Side-chain replacements in a nanobody directed at an anti-sigma factor antagonist

The surface covered by the nanobody is formed by a short extended segment of the target, the helix that follows it, and a neighboring helical stretch with its flanking loops. The target is an anti-sigma factor antagonist from an unclassified member of the Acidobacteriota. All structures and binding effects described here are calculated, and none is measured.

Target sequence: MSLDIKSREERGVTVVVPRGRLTLDYGSRLHDEVKRVVEGGARRVLIDLSAVDYVDSHGLGQMVACQTTLRRHEGQLRFAGLNEKVHRLMEMTSIPRILQFDSDLPTGLSKLAGTA

Starting nanobody sequence: QVQLVESGGGLVQAGGSLRLSCAVSGRTLDIFLAGWFRQAPGKEREFVATIVWFVGSTLYADSVKGRFTISRDTAKNMVFLQMNSLKIEDTALYYCAVLEVGLNIRAGRVNYKLYWGQGTQVTVSS

The two are predicted to dock like this:
Amino acid sequence: MSLDIKSREERGVTVVVPRGRLTLDYGSRLHDEVKRVVEGGARRVLIDLSAVDYVDSHGLGQMVACQTTLRRHEGQLRFAGLNEKVHRLMEMTSIPRILQFDSDLPTGLSKLAGTA
Amino acid sequence: QVQLVESGGGLVQAGGSLRLSCAVSGRTLDIFLAGWFRQAPGKEREFVATIVWFVGSTLYADSVKGRFTISRDTAKNMVFLQMNSLKIEDTALYYCAVLEVGLNIRAGRVNYKLYWGQGTQVTVSS
């Protein structure tokens, strides 16, 4: 039982790395971290999901809230790091119409770094 | 067993207002999105509005922006659509929908289940 969230800078992109479970039990901790980095000046944010085990509907809602925060500040938000199986399953849904997922972290970084 | 029941439809004059309600009952759902869709006779079902369940963020079809407002009550598991300045072209069968989603990334599974109501008729007359 845990959720740990750390952030780093890479190529002008702020990379936010949650580890564990993005669920109702952990409230708005993901969105809070994104708000913190945006208040600190971040405008290109990548959320790396590679260490996340589970996301419920509340966690997905937090991801939407993060996207809204970036849009309000005229920034960009992308998601990456889902394994290939989960990524392919998600592509069969309507979720990608709402959230911007990349196939891997390097792809997400390149797209965000290229917008500078 | 999950059921979505819409109410509040009816006959209304152009320029009038209606408030649609949708009650979600049965087992507790892990709702990600709730929304309204509509289908006019002889046409395909079209998106009207959606709301992100816990956050409250909304999205509207261009044809209804500024006239319709989606809302929800998370405690009562209810979804609403306030419809103002109604036009004849708003005549349709209106469907409530909720989307349940979970990503079990460790197990490589996605739970994605869309539930629909049976619809409530809105008829706008001149």
């Amino acid at each position: 039982m845990s959720l740990d969230i750390k952030s780093r800078e890479e190529r002008g992109v702020t990379v936010v790395v949650p580890r564990g479970r993005l669920t109702l039990d952990y409230g708005s901790r993901l969105h809070d971290e994104v708000k913190r980095v945006v208040e600190g000046g971040a405008r290109r944010v990548l959320i790396d999901l590679s260490a996340v085990d589970y996301v419920d509907s509340h966690g997905l809602g937090q991801m939407v809230a993060c996207q809204t925060t970036l849009r309000r500040h005229e920034g960009q938000l992308r998601f990456a790091g889902l394994n290939e199986k989960v990524h392919r399953l998600m592509e069969m849904t309507s979720i990608p119409r709402i959230l911007q997922f990349d196939s891997d972290l390097p792809t997400g970084l390149s797209k965000l770094a290229g917008t500078a | 067993q999950v059921q979505l029941v819409e109410s509040g439809g009816g006959l209304v004059q152009a320029g009038g207002s209606l408030r649609l309600s949708c009650a979600v009952s049965g087992r507790t759902l892990d709702i990600f999105l709730a929304g309204w869709f509509r289908q006019a006779p002889g046409k395909e079902r079209e998106f009207v509005a959606t709301i992100v369940w816990f956050v409250g963020s909304t999205l509207y079809a261009d044809s209804v922006k500024g006239r319709f407002t989606i809302s929800r009550d998370t405690a009562k598991n209810m979804v609403f659509l306030q419809m103002n300045s109604l036009k004849i072209e708003d005549t349709a069968l209106y469907y409530c929908a909720v989307l349940e989603v979970g990503l079990n990334i460790r197990a490589g599974r996605v739970n994605y289940k869309l539930y629909w109501g049976q619809g409530t008729q809105v008829t706008v007359s001149s």

Residues are numbered sequentially along each chain, without an antibody numbering scheme. Each candidate carries replacements in the nanobody and is compared with the parent sequence, the best design up to that point.

The first candidate changes phenylalanine 32 to leucine and arginine 106 to tyrosine. Phe32, in CDR1, rests on target Ser57, Leu60, Gly61 and Val64, while Arg106, in CDR3, forms a salt bridge with target Asp53. The pair is predicted to be strongly deleterious. No reliable binding mode emerges, so neither the smaller side chain at 32 nor the lost charge can be singled out.

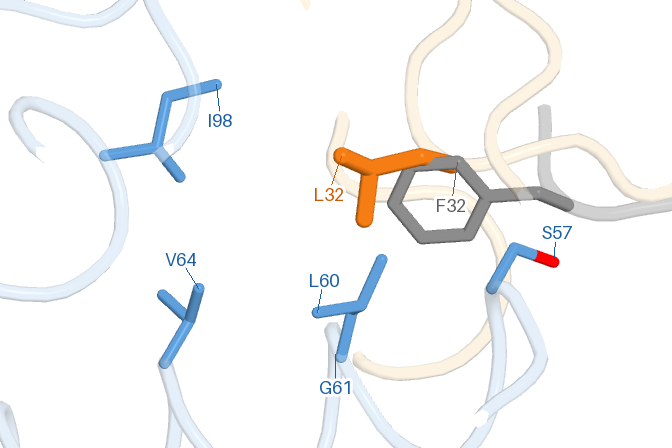
Phenylalanine 32 to leucine near target Leu60, Gly61 and Val64, with the old side chain in gray, the new one in orange and target residues in blue. Throughout, dashed lines are the polar contacts of just the one model drawn; a bond that most other predictions lack is treated as absent in the text.

In CDR2, valine 52 to lysine is combined with phenylalanine 54 to methionine. The original residues touch target Val64 and His58, respectively. This candidate is computed to be highly unfavorable, and its placement on the target is uncertain. A charge beside nonpolar Val64 may be costly, although the lysine is not tested alone.

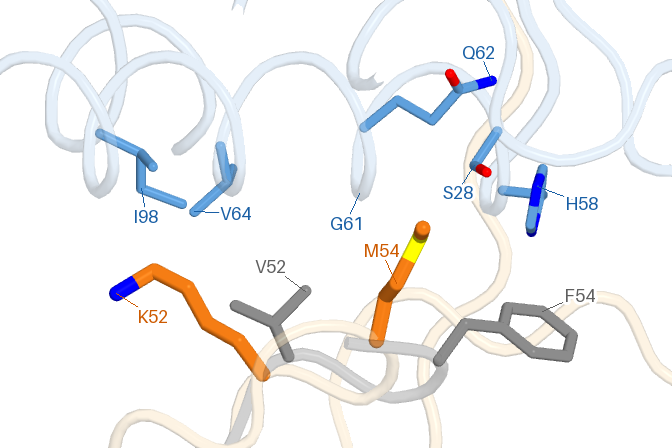
Valine 52 to lysine and phenylalanine 54 to methionine, with target His58, Gly61, Gln62 and Val64.

Another candidate pairs valine 101 to lysine with arginine 106 to lysine. Val101 lies against target Leu60 and Ile95, and Arg106 pairs with target Asp53. A large deleterious effect is predicted, and the complex cannot be modelled with confidence. Since position 106 keeps its charge, the likelier cause is a lysine among hydrophobic side chains at 101.

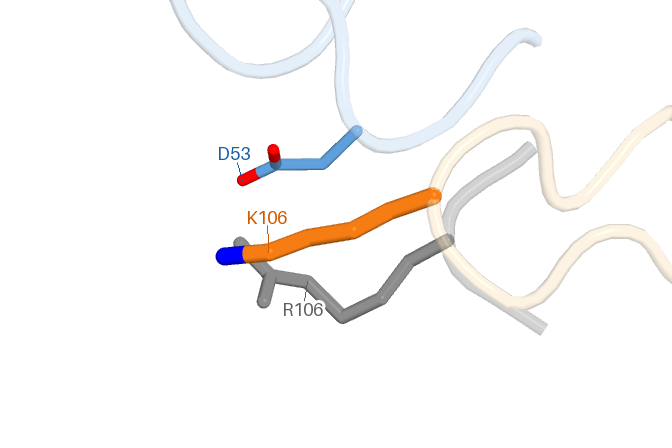
Arginine 106 to lysine beside target Asp53.

Glycine 102 to valine alters a CDR3 residue that only grazes target Tyr54 and Val55. The replacement is computed to be favorable and enters the parent sequence. Val102 sits against target Tyr54, probably adding nonpolar contact where glycine offers no side chain.

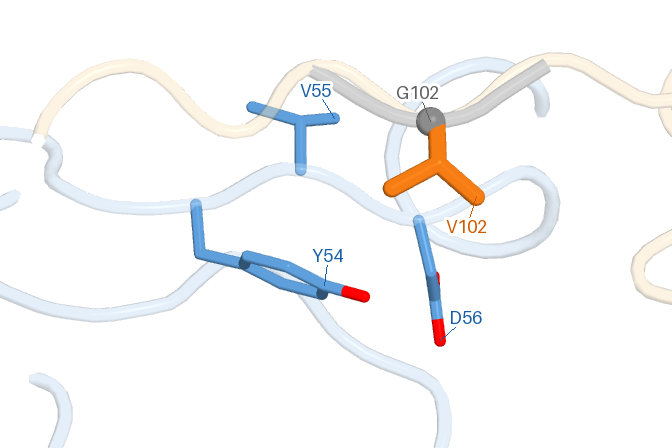
Glycine 102 to valine, with target Tyr54, Val55 and Asp56.

Valine 52 to leucine enlarges the nanobody residue that meets target Val64. It is predicted to be neutral and is not retained. Leu52 makes only marginal contact with target Val64 and Ile98, and gains and losses elsewhere in the interface appear to cancel.

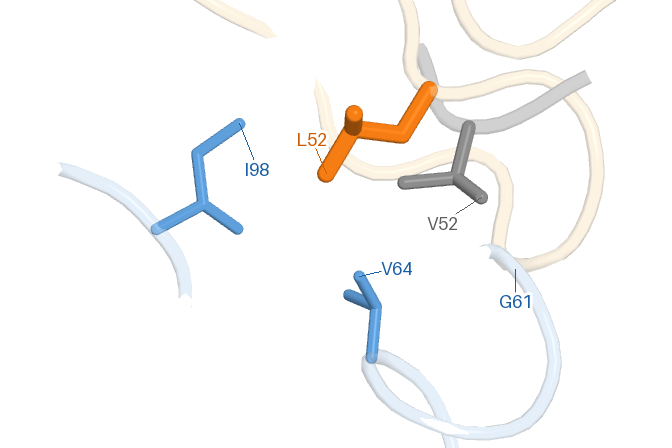
Valine 52 to leucine, with target Gly61, Val64 and Ile98.

Valine 101 to leucine is next combined with tyrosine 112 to leucine. Val101 touches target Leu60 and Ile95 and hydrogen bonds through its backbone to target Ser57; Tyr112 contacts target Thr93 and Ile95 and hydrogen bonds to Ser94. The combination is predicted to be beneficial, and both leucines join Val102 in the parent sequence. Leu101 keeps both nonpolar partners, Leu112 touches only Thr93, and the hydrogen bonds at both positions disappear. Nanobody Leu103 now reaches target Leu60, and the Ile31 backbone bonds to target Ser57. Better hydrophobic packing may outweigh the losses, but neither replacement can be credited alone.

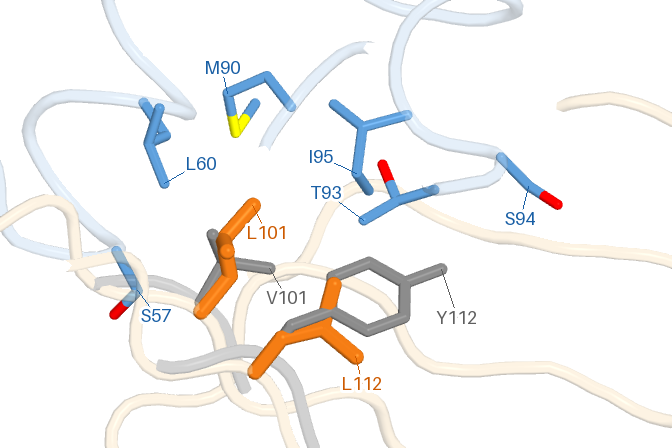
Valine 101 to leucine and tyrosine 112 to leucine, with target Ser57, Leu60, Thr93, Ser94 and Ile95.

The following candidate changes isoleucine 31 to proline and leucine 99 to phenylalanine. Ile31 makes its backbone hydrogen bond to target Ser57, and Leu99 brushes target Ile95. The result is computed to be strongly unfavorable. Both new residues merely skim Ser57, and the hydrogen bond is gone. Proline lacks an amide hydrogen and restricts the loop, which may explain the loss, though the bulk of Phe99 could also contribute.

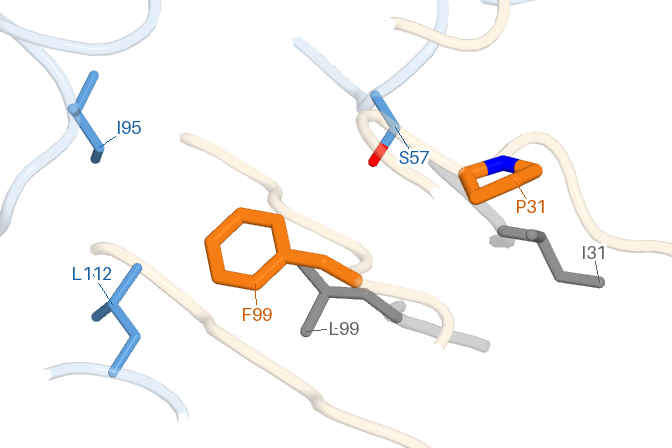
Isoleucine 31 to proline and leucine 99 to phenylalanine, with target Ser57 and Ile95.

Isoleucine 105 to valine and arginine 106 to serine alter adjacent residues that both make backbone hydrogen bonds with target Asp53. Ile105 also contacts target Val52 and Leu82, and Arg106 supplies the salt bridge. Together they are predicted to be deleterious. The backbone bonds survive, but the salt bridge and the contact with target Val52 are lost, and either could account for the decline.

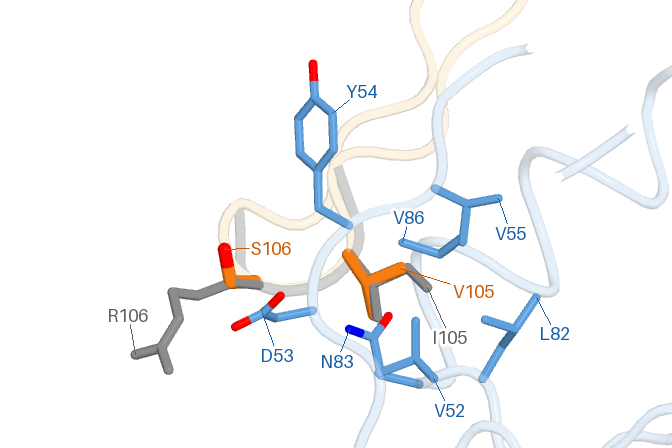
Isoleucine 105 to valine and arginine 106 to serine, with target Val52, Asp53 and Leu82.

Phenylalanine 54 to tyrosine accompanies leucine 101 to phenylalanine. In the parent sequence, Phe54 lies on target Ser57 and His58, and Leu101 on target Leu60 and Ile95. The computed effect is highly unfavorable. The new tyrosine touches target Leu24 and His58, and Phe101 adds target Met90. However, nanobody Leu33 and Val52 lose their contacts with target Ile98 and Val64, suggesting that added bulk displaces the other loops.

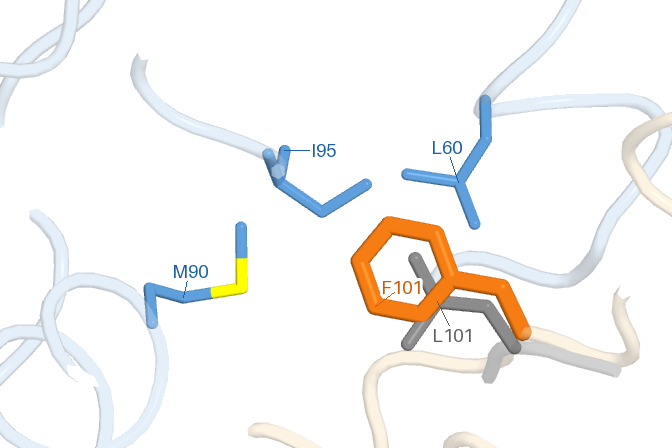
Leucine 101 to phenylalanine among target Leu60, Met90 and Ile95.

Arginine 106 to methionine replaces the salt-bridge partner of target Asp53. The prediction is neutral, and the parent sequence keeps arginine. Met106 preserves the backbone hydrogen bond and still lies against Asp53, so the charge pairing appears to contribute little.

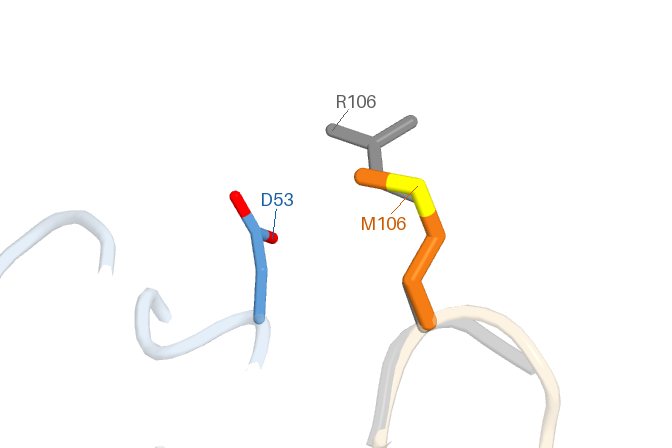
Arginine 106 to methionine beside target Asp53.

Isoleucine 105 to proline affects a residue that contacts target Val52, Asp53 and Leu82 and hydrogen bonds through its backbone to Asp53 and Asn83. This replacement is predicted to be severely deleterious. Pro105 finds nonpolar partners in target Leu49, Val52, Val55 and Leu82, but both hydrogen bonds vanish, as does the backbone bond from nanobody Arg106 to Asp53. Packing apparently cannot compensate for disrupted main-chain pairing.

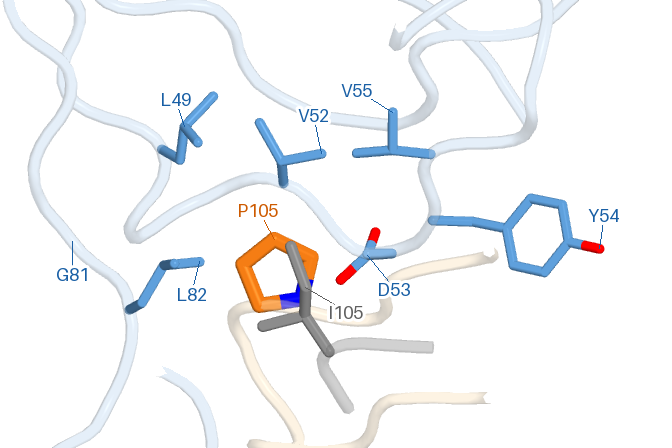
Isoleucine 105 to proline, with target Leu49, Val52, Asp53, Val55 and Leu82.

Isoleucine 105 to valine, now alone, shortens the side chain that reaches target Val52 and Leu82. It is computed to be unfavorable. Val105 retains the backbone hydrogen bonds but loses both nonpolar contacts. Underfilling this site could therefore also explain the earlier result with Ser106.

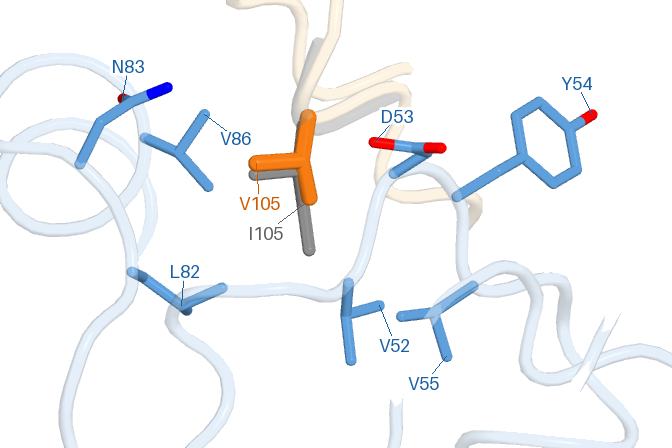
Isoleucine 105 to valine, with target Val52, Asp53, Leu82 and Asn83.

Isoleucine 105 to leucine changes the branching of the same side chain against target Val52 and Leu82. A neutral effect is predicted, and isoleucine stays. Leu105 keeps both contacts and the backbone bond to target Asp53, gaining target Val86 while losing the bond to Asn83. Size seems to matter more here than branching.

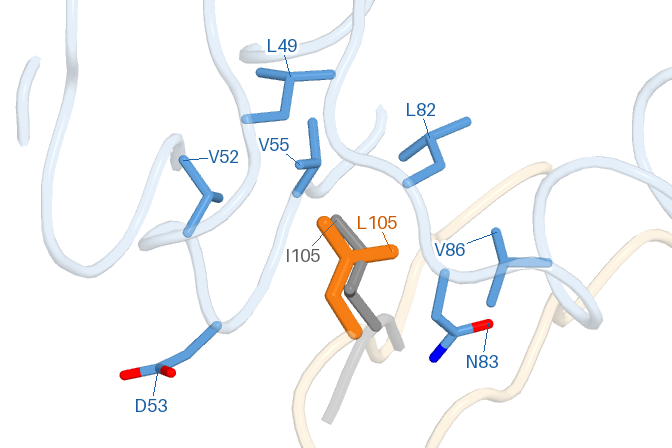
Isoleucine 105 to leucine, with target Val52, Asp53, Leu82 and Val86.

Phenylalanine 54 to histidine exchanges the ring that covers target Ser57 and His58. The candidate is computed to be essentially unchanged and is not carried forward. His54 keeps both contacts and adds a hydrogen bond to Ser57, which may simply offset the cost of removing water from a polar ring.

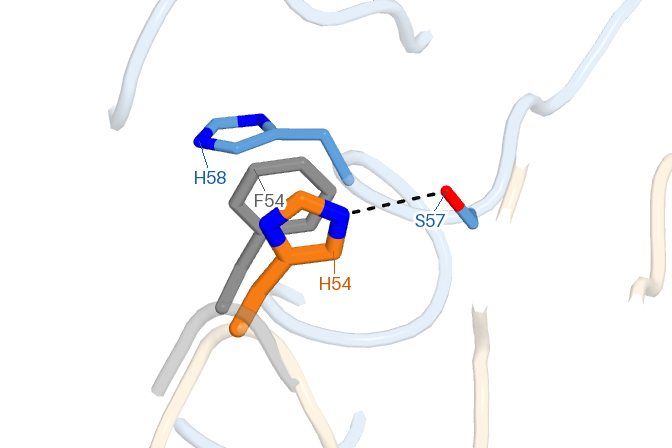
Phenylalanine 54 to histidine, with target Ser57 and His58.

Leucine 101 to phenylalanine is examined by itself, at the position contacting target Leu60 and Ile95. It is predicted to be strongly deleterious. Phe101 adds target Met90 and a backbone hydrogen bond with target Ser57, yet nanobody Leu33 and Val52 again lose their partners, and Phe54 leaves Ser57. The ring probably wedges the interface apart, and suffices to explain the earlier result with tyrosine at nanobody position 54.

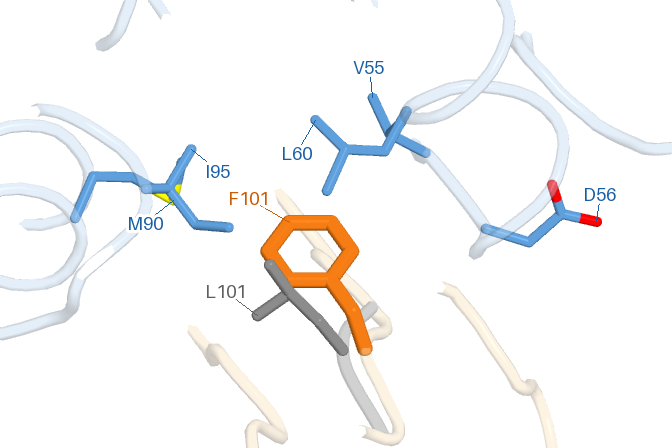
Leucine 101 to phenylalanine, with target Leu60, Met90 and Ile95.

The best design overall carries valine 101 to leucine, glycine 102 to valine and tyrosine 112 to leucine. It is computed to be far more favorable than the starting nanobody, with a confidently modelled interface.

Final nanobody sequence: QVQLVESGGGLVQAGGSLRLSCAVSGRTLDIFLAGWFRQAPGKEREFVATIVWFVGSTLYADSVKGRFTISRDTAKNMVFLQMNSLKIEDTALYYCAVLELVLNIRAGRVNLKLYWGQGTQVTVSS

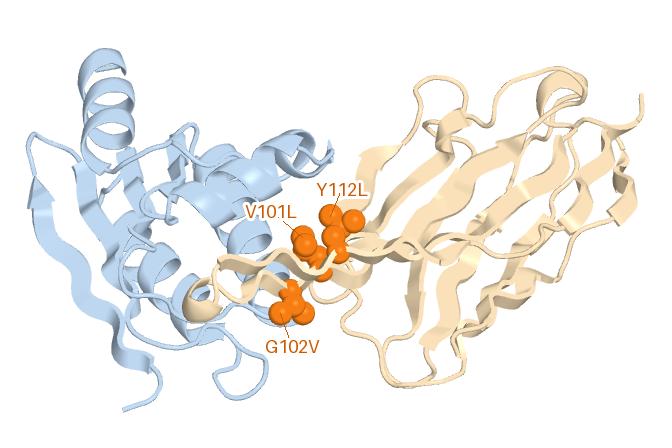
The final complex, with the target in pale blue, the nanobody in pale orange and side chains that differ from the start as orange spheres.

For this target, the predictions favor a CDR3 that combines main-chain pairing with aliphatic side chains of matched size. Nanobody residues 103, 105 and 106 hydrogen bond to the backbone of target Val55 and Asp53. Position 105 needs isoleucine or leucine against target Val52 and Leu82, position 102 prefers valine to glycine against target Tyr54, and leucine at 101, against target Leu60 and Ile95, is favored together with leucine at 112. Nanobody Phe32, Leu33 and Val52 complete the nonpolar cover over target Leu60, Val64, Ile95 and Ile98. Position 54 tolerates phenylalanine or histidine, and position 106 arginine or methionine. The predictions argue against phenylalanine at 101 and against valine or proline at 105. Less certainly, because they appear only in pairs, the candidates also discourage lysine at 52 or 101, leucine at 32, proline at 31 and phenylalanine at 99.